An antibody Fv against bacterial dihydroorotate dehydrogenase

A methionine at the very start of the target chain lends its flexible, greasy side chain to a site made of helices, loops and short stretches of strand. The target is a bacterial dihydroorotate dehydrogenase, possibly just one domain of it, and the binder is an antibody Fv. Every structure and outcome here is computed rather than measured, with each edit judged by how a prediction model rates the interface.

Target sequence: MSILLVGGDKLDNIKEKLTEKGFKNIEHVSGRKKSDKKIKIPEKTDLVLVFVDYVGHKLSQTIKEQSRKCDVRIAFSKRSWTCMEKTIQKCIEDIGNDKRSSI

Starting design: VH: QVQLVQSGAEVKKPGASVKVSCKASGYNFRVYDMHWVRQAPGQGLEWMGETRLFRGRTTYNEKFKGKATMTRDTSTSTAYMELSSLRSEDTAVYYCTISAFMSFEERYWGQGTLVTVSS VL: DIVMTQTPLSLSVTPGQPASISCRSSQSLLLNNVVNFLEWYLQKPGQSPKLLIYKGSNRVSGVPDRFSGSGSGTDFTLKISRVEAEDVGVYYCFQNVNYTMTFGQGTKLEIK

Modelled complex:
């Protein structure tokens, strides 16, 4: 599984915890650089996770639009493992119930 | 308890195609990652491809691109692997296997399907 | 592609004696310094493969404790402390650290 994390300066132990859960490709953009305003979601990305406490409204809307264009699942969470784990688990449950995946 | 039941053995002529099915019994298998593995007679295991749960994207082993097509029907909990333009070297047992994301121990295997390609 | 090399390819063991199987990868399987994406499988005669060890050293529930996995990075070992008749079959190492997944060649275990 590939995940793109958006927001914050450093991942601390988040990369390690995601790796322990089976994410094999973990990419991060802080959203604070000028080049980050032109963020392109990598082709191999399975999930985009946006840290709401580190990303402004404008960048959040840009990422939402790109996730729709690329047909990549996007989720929003506080930058804490407890919140991230719950958010990811809900994404899995939503895949199980998602009528859009039947098309 | 998830179980995977594959379609029966098939005998095909060179140039034909074959579609192997793999039916899951249990809960909704769309939340599992799916793999196909082949084993030629007297040979080892060879990974063919994976369909990931989050986007349903399939990553093929380069050796099988254009040869194998992996699909699934979530309404029937059934996966399919189709081989085109069969040749004698395609003779093998084909396995389906699934795993739950974020659960390294949770892996289930089908019983295998023998495909024989002979003139 | 990551090449997985097993040694030996064949092993004949007296019941009750230890067995050791080596797996070497052409690239490190240790991701982010925390997880070795290395699995060990047993395929008993006429059966589908069965997962024994995940993350290099973790036994699957129900696998006997005579099976142990060790190693990290590029060098991994599966040990059977006392071989039993039910242990006959072909053992495979498997990596899934990146987009291309590969099995080793297999090691056939037989009883003398």
């Amino acid at each position: 599984m590939s995940i793109l994390l958006v927001g914050g300066d450093k991942l601390d132990n988040i990369k390690e915890k995601l790796t322990e859960k089976g994410f094999k490709n973990i990419e991060h953009v802080s959203g604070r650089k000028k080049s980050d305003k032109k963020i392109k979601i990598p082709e191999k990305t399975d999930l985009v996770l946006v840290f709401v406490d580190y990303v402004g409204h404008k960048l959040s809307q840009t990422i939402k639009e790109q996730s729709r264009k690329c047909d990549v699942r996007i989720a929003f969470s506080k930058r804490s493992w407890t919140c991230m784990e719950k958010t990811i688990q809900k994404c899995i449950e939503d895949i199980g119930n998602d009528k859009r995946s039947s098309i | 308890q998830v179980q995977l039941v594959q379609s029966g053995a098939e005998v095909k002529k060179p140039g034909a195609s074959v579609k192997v099915s793999c039916k899951a019994s249990g809960y909704n298998f769309r939340v599992y990652d799916m793999h196909w593995v082949r084993q030629a007679p007297g040979q080892g295991l060879e990974w063919m491809g994976e369909t990931r749960l989050f986007r349903g994207r399939t990553t093929y082993n380069e050796k099988f691109k254009g040869k194998a097509t992996m699909t699934r029907d979530t309404s029937t909990s059934t996966a399919y692997m189709e081989l085109s333009s069969l040749r004698s070297e395609d003779t093998a047992v084909y396995y389906c296997t699934i795993s739950a994301f974020m659960s390294f121990e949770e892996r289930y295997w089908g019983q295998g399907t023998l495909v024989t390609v002979s003139s | 592609d990551i090449v997985m090399t097993q040694t030996p390819l064949s092993l004949s063991v007296t019941p009750g004696q230890p067995a050791s199987i080596s797996c070497r990868s052409s690239q490190s399987l240790l991701l982010n310094n925390v997880v070795n994406f290395l699995e060990w499988y047993l395929q008993k005669p006429g059966q589908s493969p069965k997962l024994l060890i995940y993350k290099g050293s973790n036994r699957v529930s129900g696998v006997p404790d005579r099976f142990s996995g060790s190693g990290s990075g590029t060098d991994f070992t599966l040990k059977i402390s006392r071989v039993e008749a039910e242990d006959v079959g072909v053992y495979y190492c498997f990596q899934n650290v990146n987009y291309t997944m590969t099995f080793g060649q297999g090691t056939k275990l037989e009883i003398k």

Binder residues carry HC or LC, for heavy or light chain, and unprefixed residues are the target's. Numbering runs sequentially along each chain, without an antibody scheme. Each design is compared with the parent sequence, the best one so far.

At the start, the heavy chain covers nonpolar M1, F23, I92 and I95, and HC R52 forms a salt bridge with D46. The light chain lies along the helix bearing K15, T19 and E20 and reaches the loop at K24.

HC F54H+F101D+M102Q ranks far worse. In the parent, HC F54 rests against M1, D46, L47 and I95, HC F101 against M1, F23 and I92, and HC M102 against K21. The variant cannot be placed with confidence, so its contacts are unknown. Polar groups probably make poor partners for this largely nonpolar surface, though no single edit can be blamed.

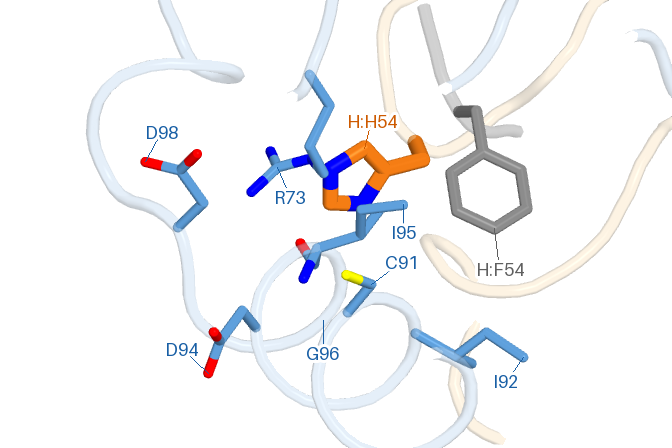
HC F54H, laid onto the parent's pose near target I92, I95 and G96, with the old side chain gray, the new one orange and target residues blue. In every panel, a dashed line is a polar contact in that particular model; the text counts only contacts that most of the models share.

HC F101L+M102L with LC V34G ranks worse. The pose shifts: HC L101 keeps M1 and adds a backbone hydrogen bond to it, while HC L102 takes over F23 and I92. The heavy chain thus still covers the patch. LC G34, having no side chain, loses the valine's contact with E16 and T19, which may be the cost.

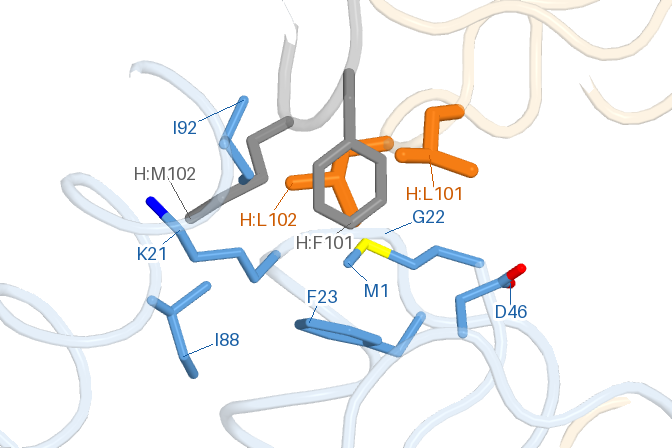
HC F101L+M102L with target M1, K21, F23 and I92.

HC F54R with LC N32E also ranks worse. Of the phenylalanine's partners, the arginine keeps only I95. LC E32 lies against K15, E16 and T19 but lacks the asparagine's hydrogen bond to T19. Thinner packing or an acid placed beside E16 could each be responsible.

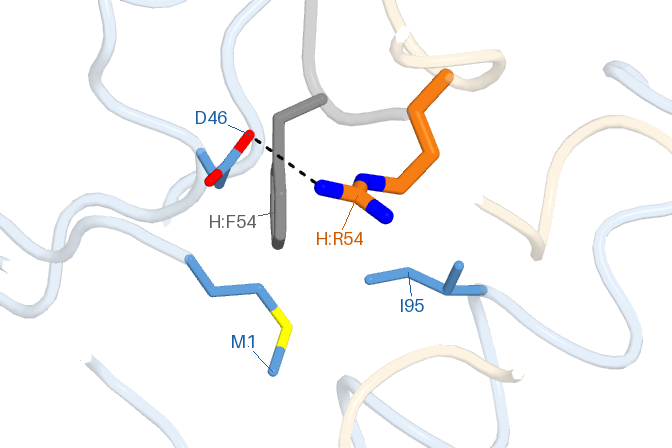
HC F54R with target M1, D46 and I95, the old binder laid onto the new pose.

The design carrying HC R52F+R55K+F104I ranks worse. HC F52 still touches D46, but a neutral ring cannot form the salt bridge. HC K55 only grazes C70 and V72, where the arginine had a backbone hydrogen bond and packing, respectively. HC I104 loses the ring's hold on K21 and G22. Any of these losses could contribute.

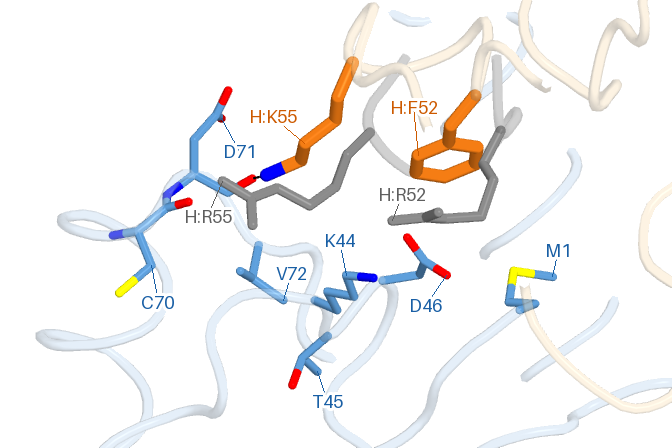
HC R52F+R55K with target D46, C70 and V72.

LC F37Y+V97K leaves the ranking about the same. The tyrosine keeps K24 while giving up G22, and LC position 97 only brushes K24 with either side chain. Both changes appear tolerated, but neither is kept.

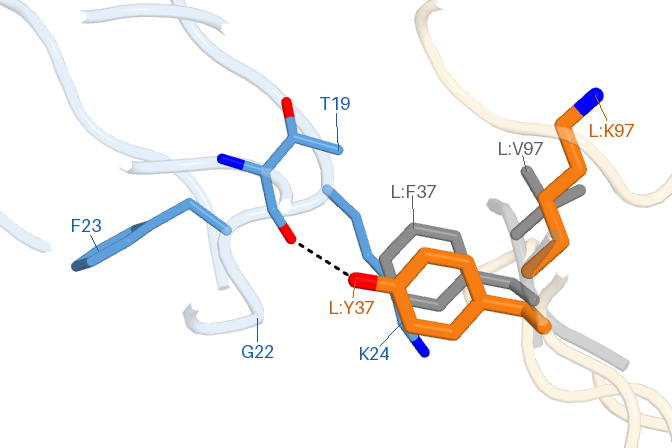
LC F37Y+V97K with target T19, G22 and K24.

With HC R30N+F54L and LC K55S, the design ranks far worse. No reliable placement emerges. In the parent, HC R30 lies on I95 and G96 and hydrogen bonds to the D98 backbone, while LC K55 bonds to the E20 backbone. Shorter side chains may fail to span those gaps, and leucine may cover less than the HC F54 ring.

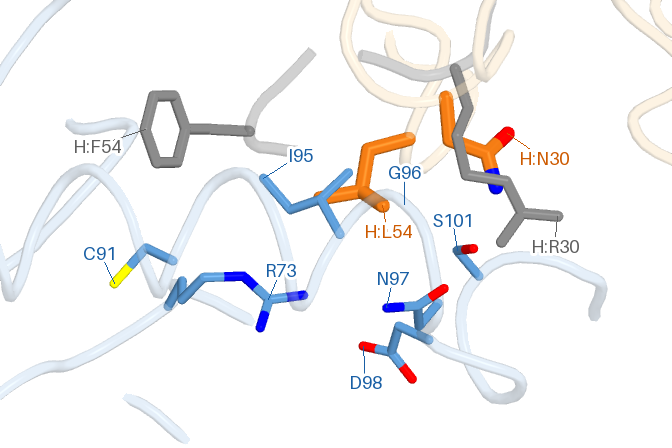
HC R30N+F54L, laid onto the parent's pose near target I95, G96 and D98.

LC L31P+N96Y ranks worse. LC Y96 preserves the hydrogen bond to K24, which uses the binder's backbone. Proline, however, scarcely reaches T19, whereas leucine packs against both T19 and K24. LC N32 and LC K55 lose contacts too, suggesting that proline unsettles the light chain's fit along the helix.

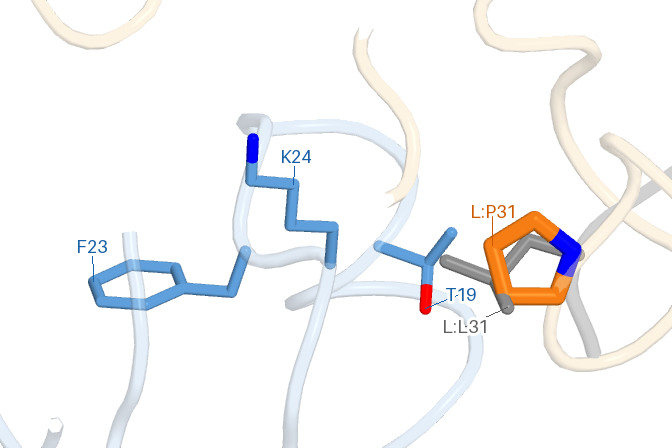
LC L31P with target T19, F23 and K24.

Combining HC L53T with LC N32D gives a design that ranks worse. The aspartate retains the T19 hydrogen bond and gains a salt bridge with K15, while HC position 53 is marginal to the interface before and after. The contacts do not explain the drop, and they show that a new salt bridge need not bring a better ranking.

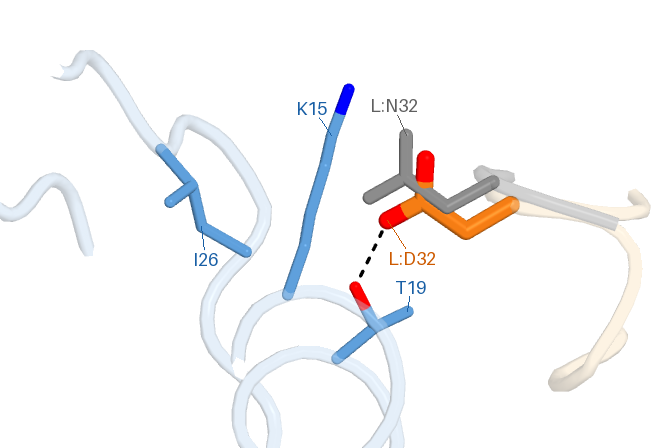
LC N32D with target K15, T19 and I26.

HC V31L+M102L ranks better and becomes the parent sequence. HC V31 touches only I92, but the longer leucine extends to I95 and G96. HC L102 spreads from K21 onto M1, G22, F23 and I92, with HC F101 ceding the last two. Nearby, HC R30 gains a salt bridge with D98. Fuller burial of nonpolar surface is a likely reason, although the credit belongs to the pair.

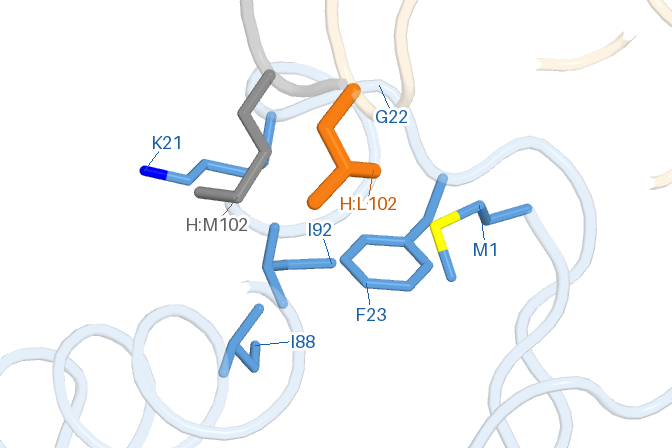
HC M102L with target M1, K21, F23 and I92.

Against this parent, HC R55Y+F104Q ranks far worse. HC R55 now hydrogen bonds to the T45 backbone and pairs with D46, and tyrosine exchanges both for packing on V72. HC Q104 trades the ring's contact along E20, K21 and G22 for a hydrogen bond to the E20 backbone. The HC R30 salt bridge also disappears. Lost charge pairing and lost packing may both count.

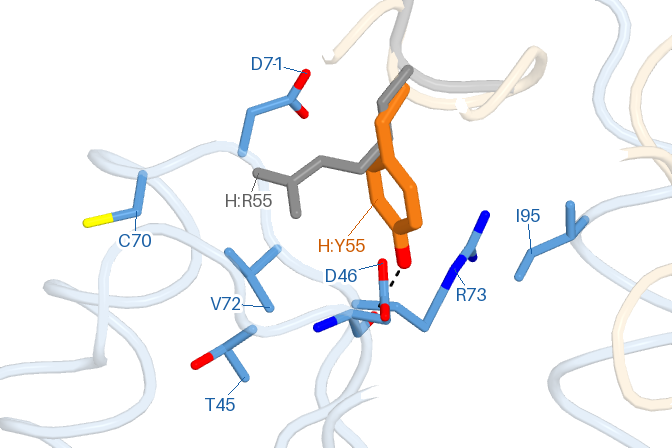
HC R55Y with target T45, D46 and V72.

HC L31V with LC N32I likewise ranks far worse. Restoring valine shrinks that position's contact to I92 alone, and HC L102 slips off M1 and G22. LC I32 still lies against K15 and T19, but its side chain cannot hydrogen bond to the threonine. The result fits a preference for leucine's reach without isolating it.

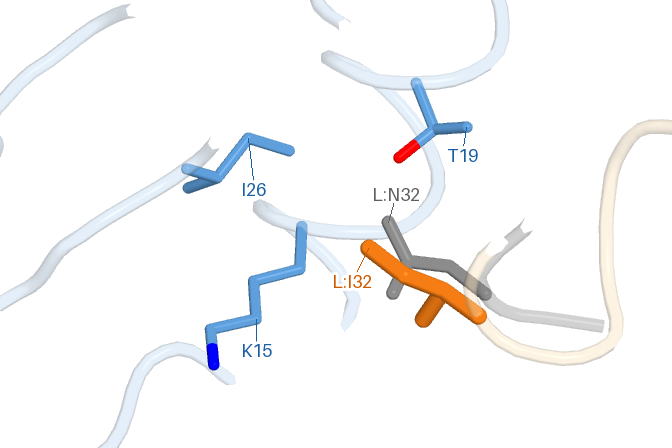
LC N32I with target K15, T19 and I26.

HC F101L with LC V34A+Y99W ranks better, and all three edits pass into the parent sequence. HC position 101 now touches only M1, a job leucine can do. LC A34 gives up E20 but, unlike the earlier glycine, keeps E16 and T19. LC W99 adds N25 to the tyrosine's contact with K44. The larger ring may help, but these modest changes point to no clear cause.

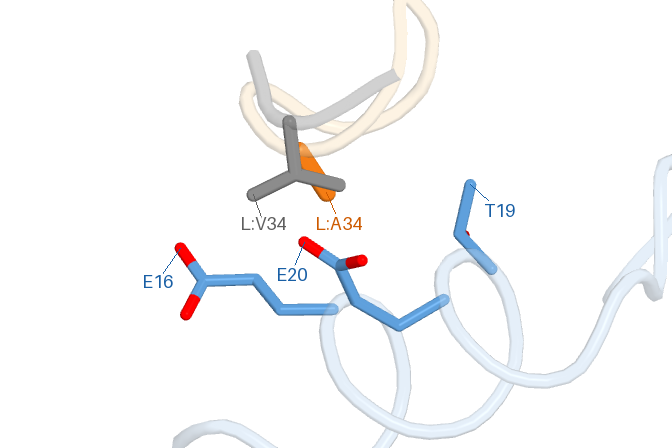
LC V34A with target E16, T19 and E20.

HC L101Q+L102R with LC L31F ranks far worse. The prediction settles on no trustworthy arrangement. The two heavy-chain leucines cover M1, with HC L102 also reaching F23 and I92, and burying an amide and a charge there is probably costly. The bulkier LC F31 might also fit poorly by T19 and K24.

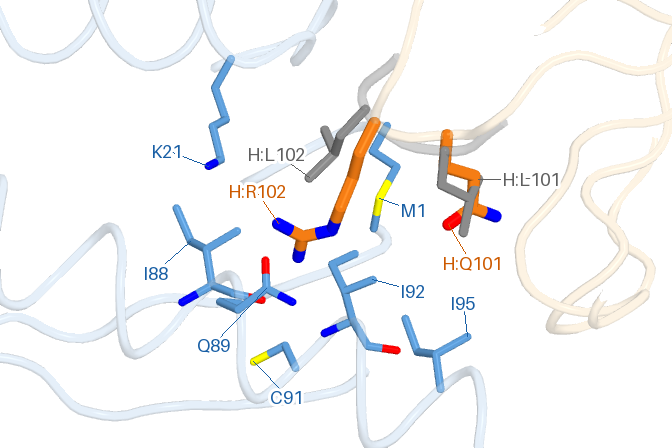
HC L101Q+L102R, laid onto the parent's pose near target M1, K21 and I92.

For HC R57N with LC W99Q, the ranking hardly moves, and the parent stays. HC N57 loses the salt bridge with E43, and LC Q99 only skims the tryptophan's partners, N25 and K44. HC T59 picks up a hydrogen bond to K44, which may compensate. This edge seems forgiving, casting doubt on tryptophan as the source of the earlier gain.

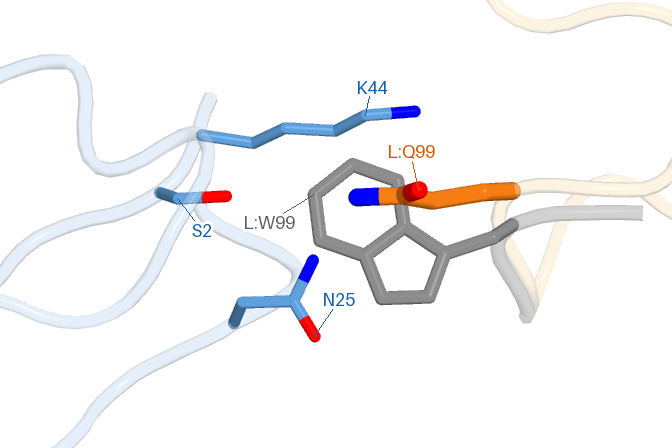
LC W99Q with target S2, N25 and K44.

HC R30G+L31A ranks worse. Glycine removes the salt bridge with D98, and alanine barely reaches G96, leaving the leucine's other partners, I92 and I95, behind. HC R55 also loses its pairing with D46. Side chains this small seem unable to cover the end of the target helix.

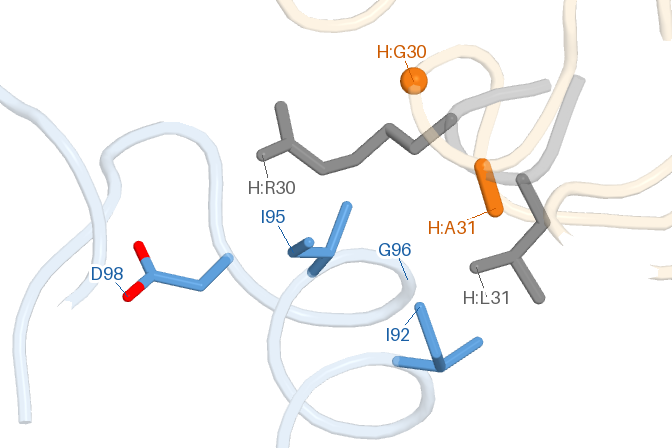
HC R30G+L31A with target I92, I95, G96 and D98.

The best design overall carries HC V31L+F101L+M102L and LC V34A+Y99W. It ranks far better than the start and has a confidently predicted interface, though whether it really binds is unknown.

Final design: VH: QVQLVQSGAEVKKPGASVKVSCKASGYNFRLYDMHWVRQAPGQGLEWMGETRLFRGRTTYNEKFKGKATMTRDTSTSTAYMELSSLRSEDTAVYYCTISALLSFEERYWGQGTLVTVSS VL: DIVMTQTPLSLSVTPGQPASISCRSSQSLLLNNAVNFLEWYLQKPGQSPKLLIYKGSNRVSGVPDRFSGSGSGTDFTLKISRVEAEDVGVYYCFQNVNWTMTFGQGTKLEIK

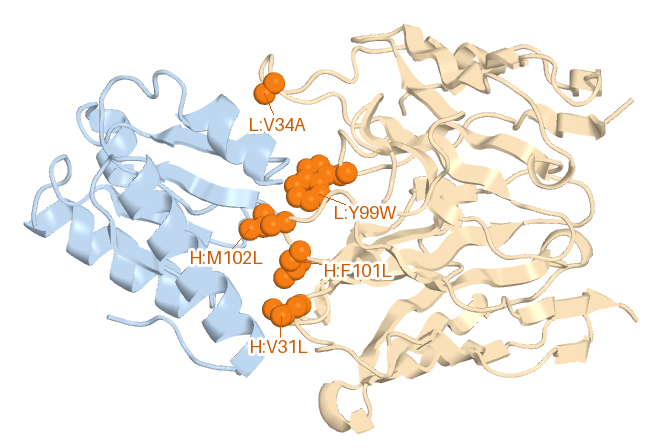
The final complex, with the target pale blue, the binder pale orange and side chains that differ from the start as orange spheres.

The predictions favor a nonpolar center over M1, F23, I92 and I95, supplied by leucines at HC 31, 101 and 102, with phenylalanines kept at HC 54 and 104. Around it they favor arginines, HC R30 facing D98 and HC R52 and HC R55 facing D46. On the light chain, they favor LC L31 against T19 and K24, a neutral hydrogen-bonding LC N32 at T19, and a small side chain at LC 34. HC 57 and LC 37, 97 and 99 appear more tolerant.

Because the edits come in groups, these preferences remain inferences. The changes to avoid, on the same predictions, are polar or charged side chains in the center, loss of the arginines facing D46 and D98, shorter side chains at HC 31, acids at LC 32, proline at LC 31 and glycine at LC 34.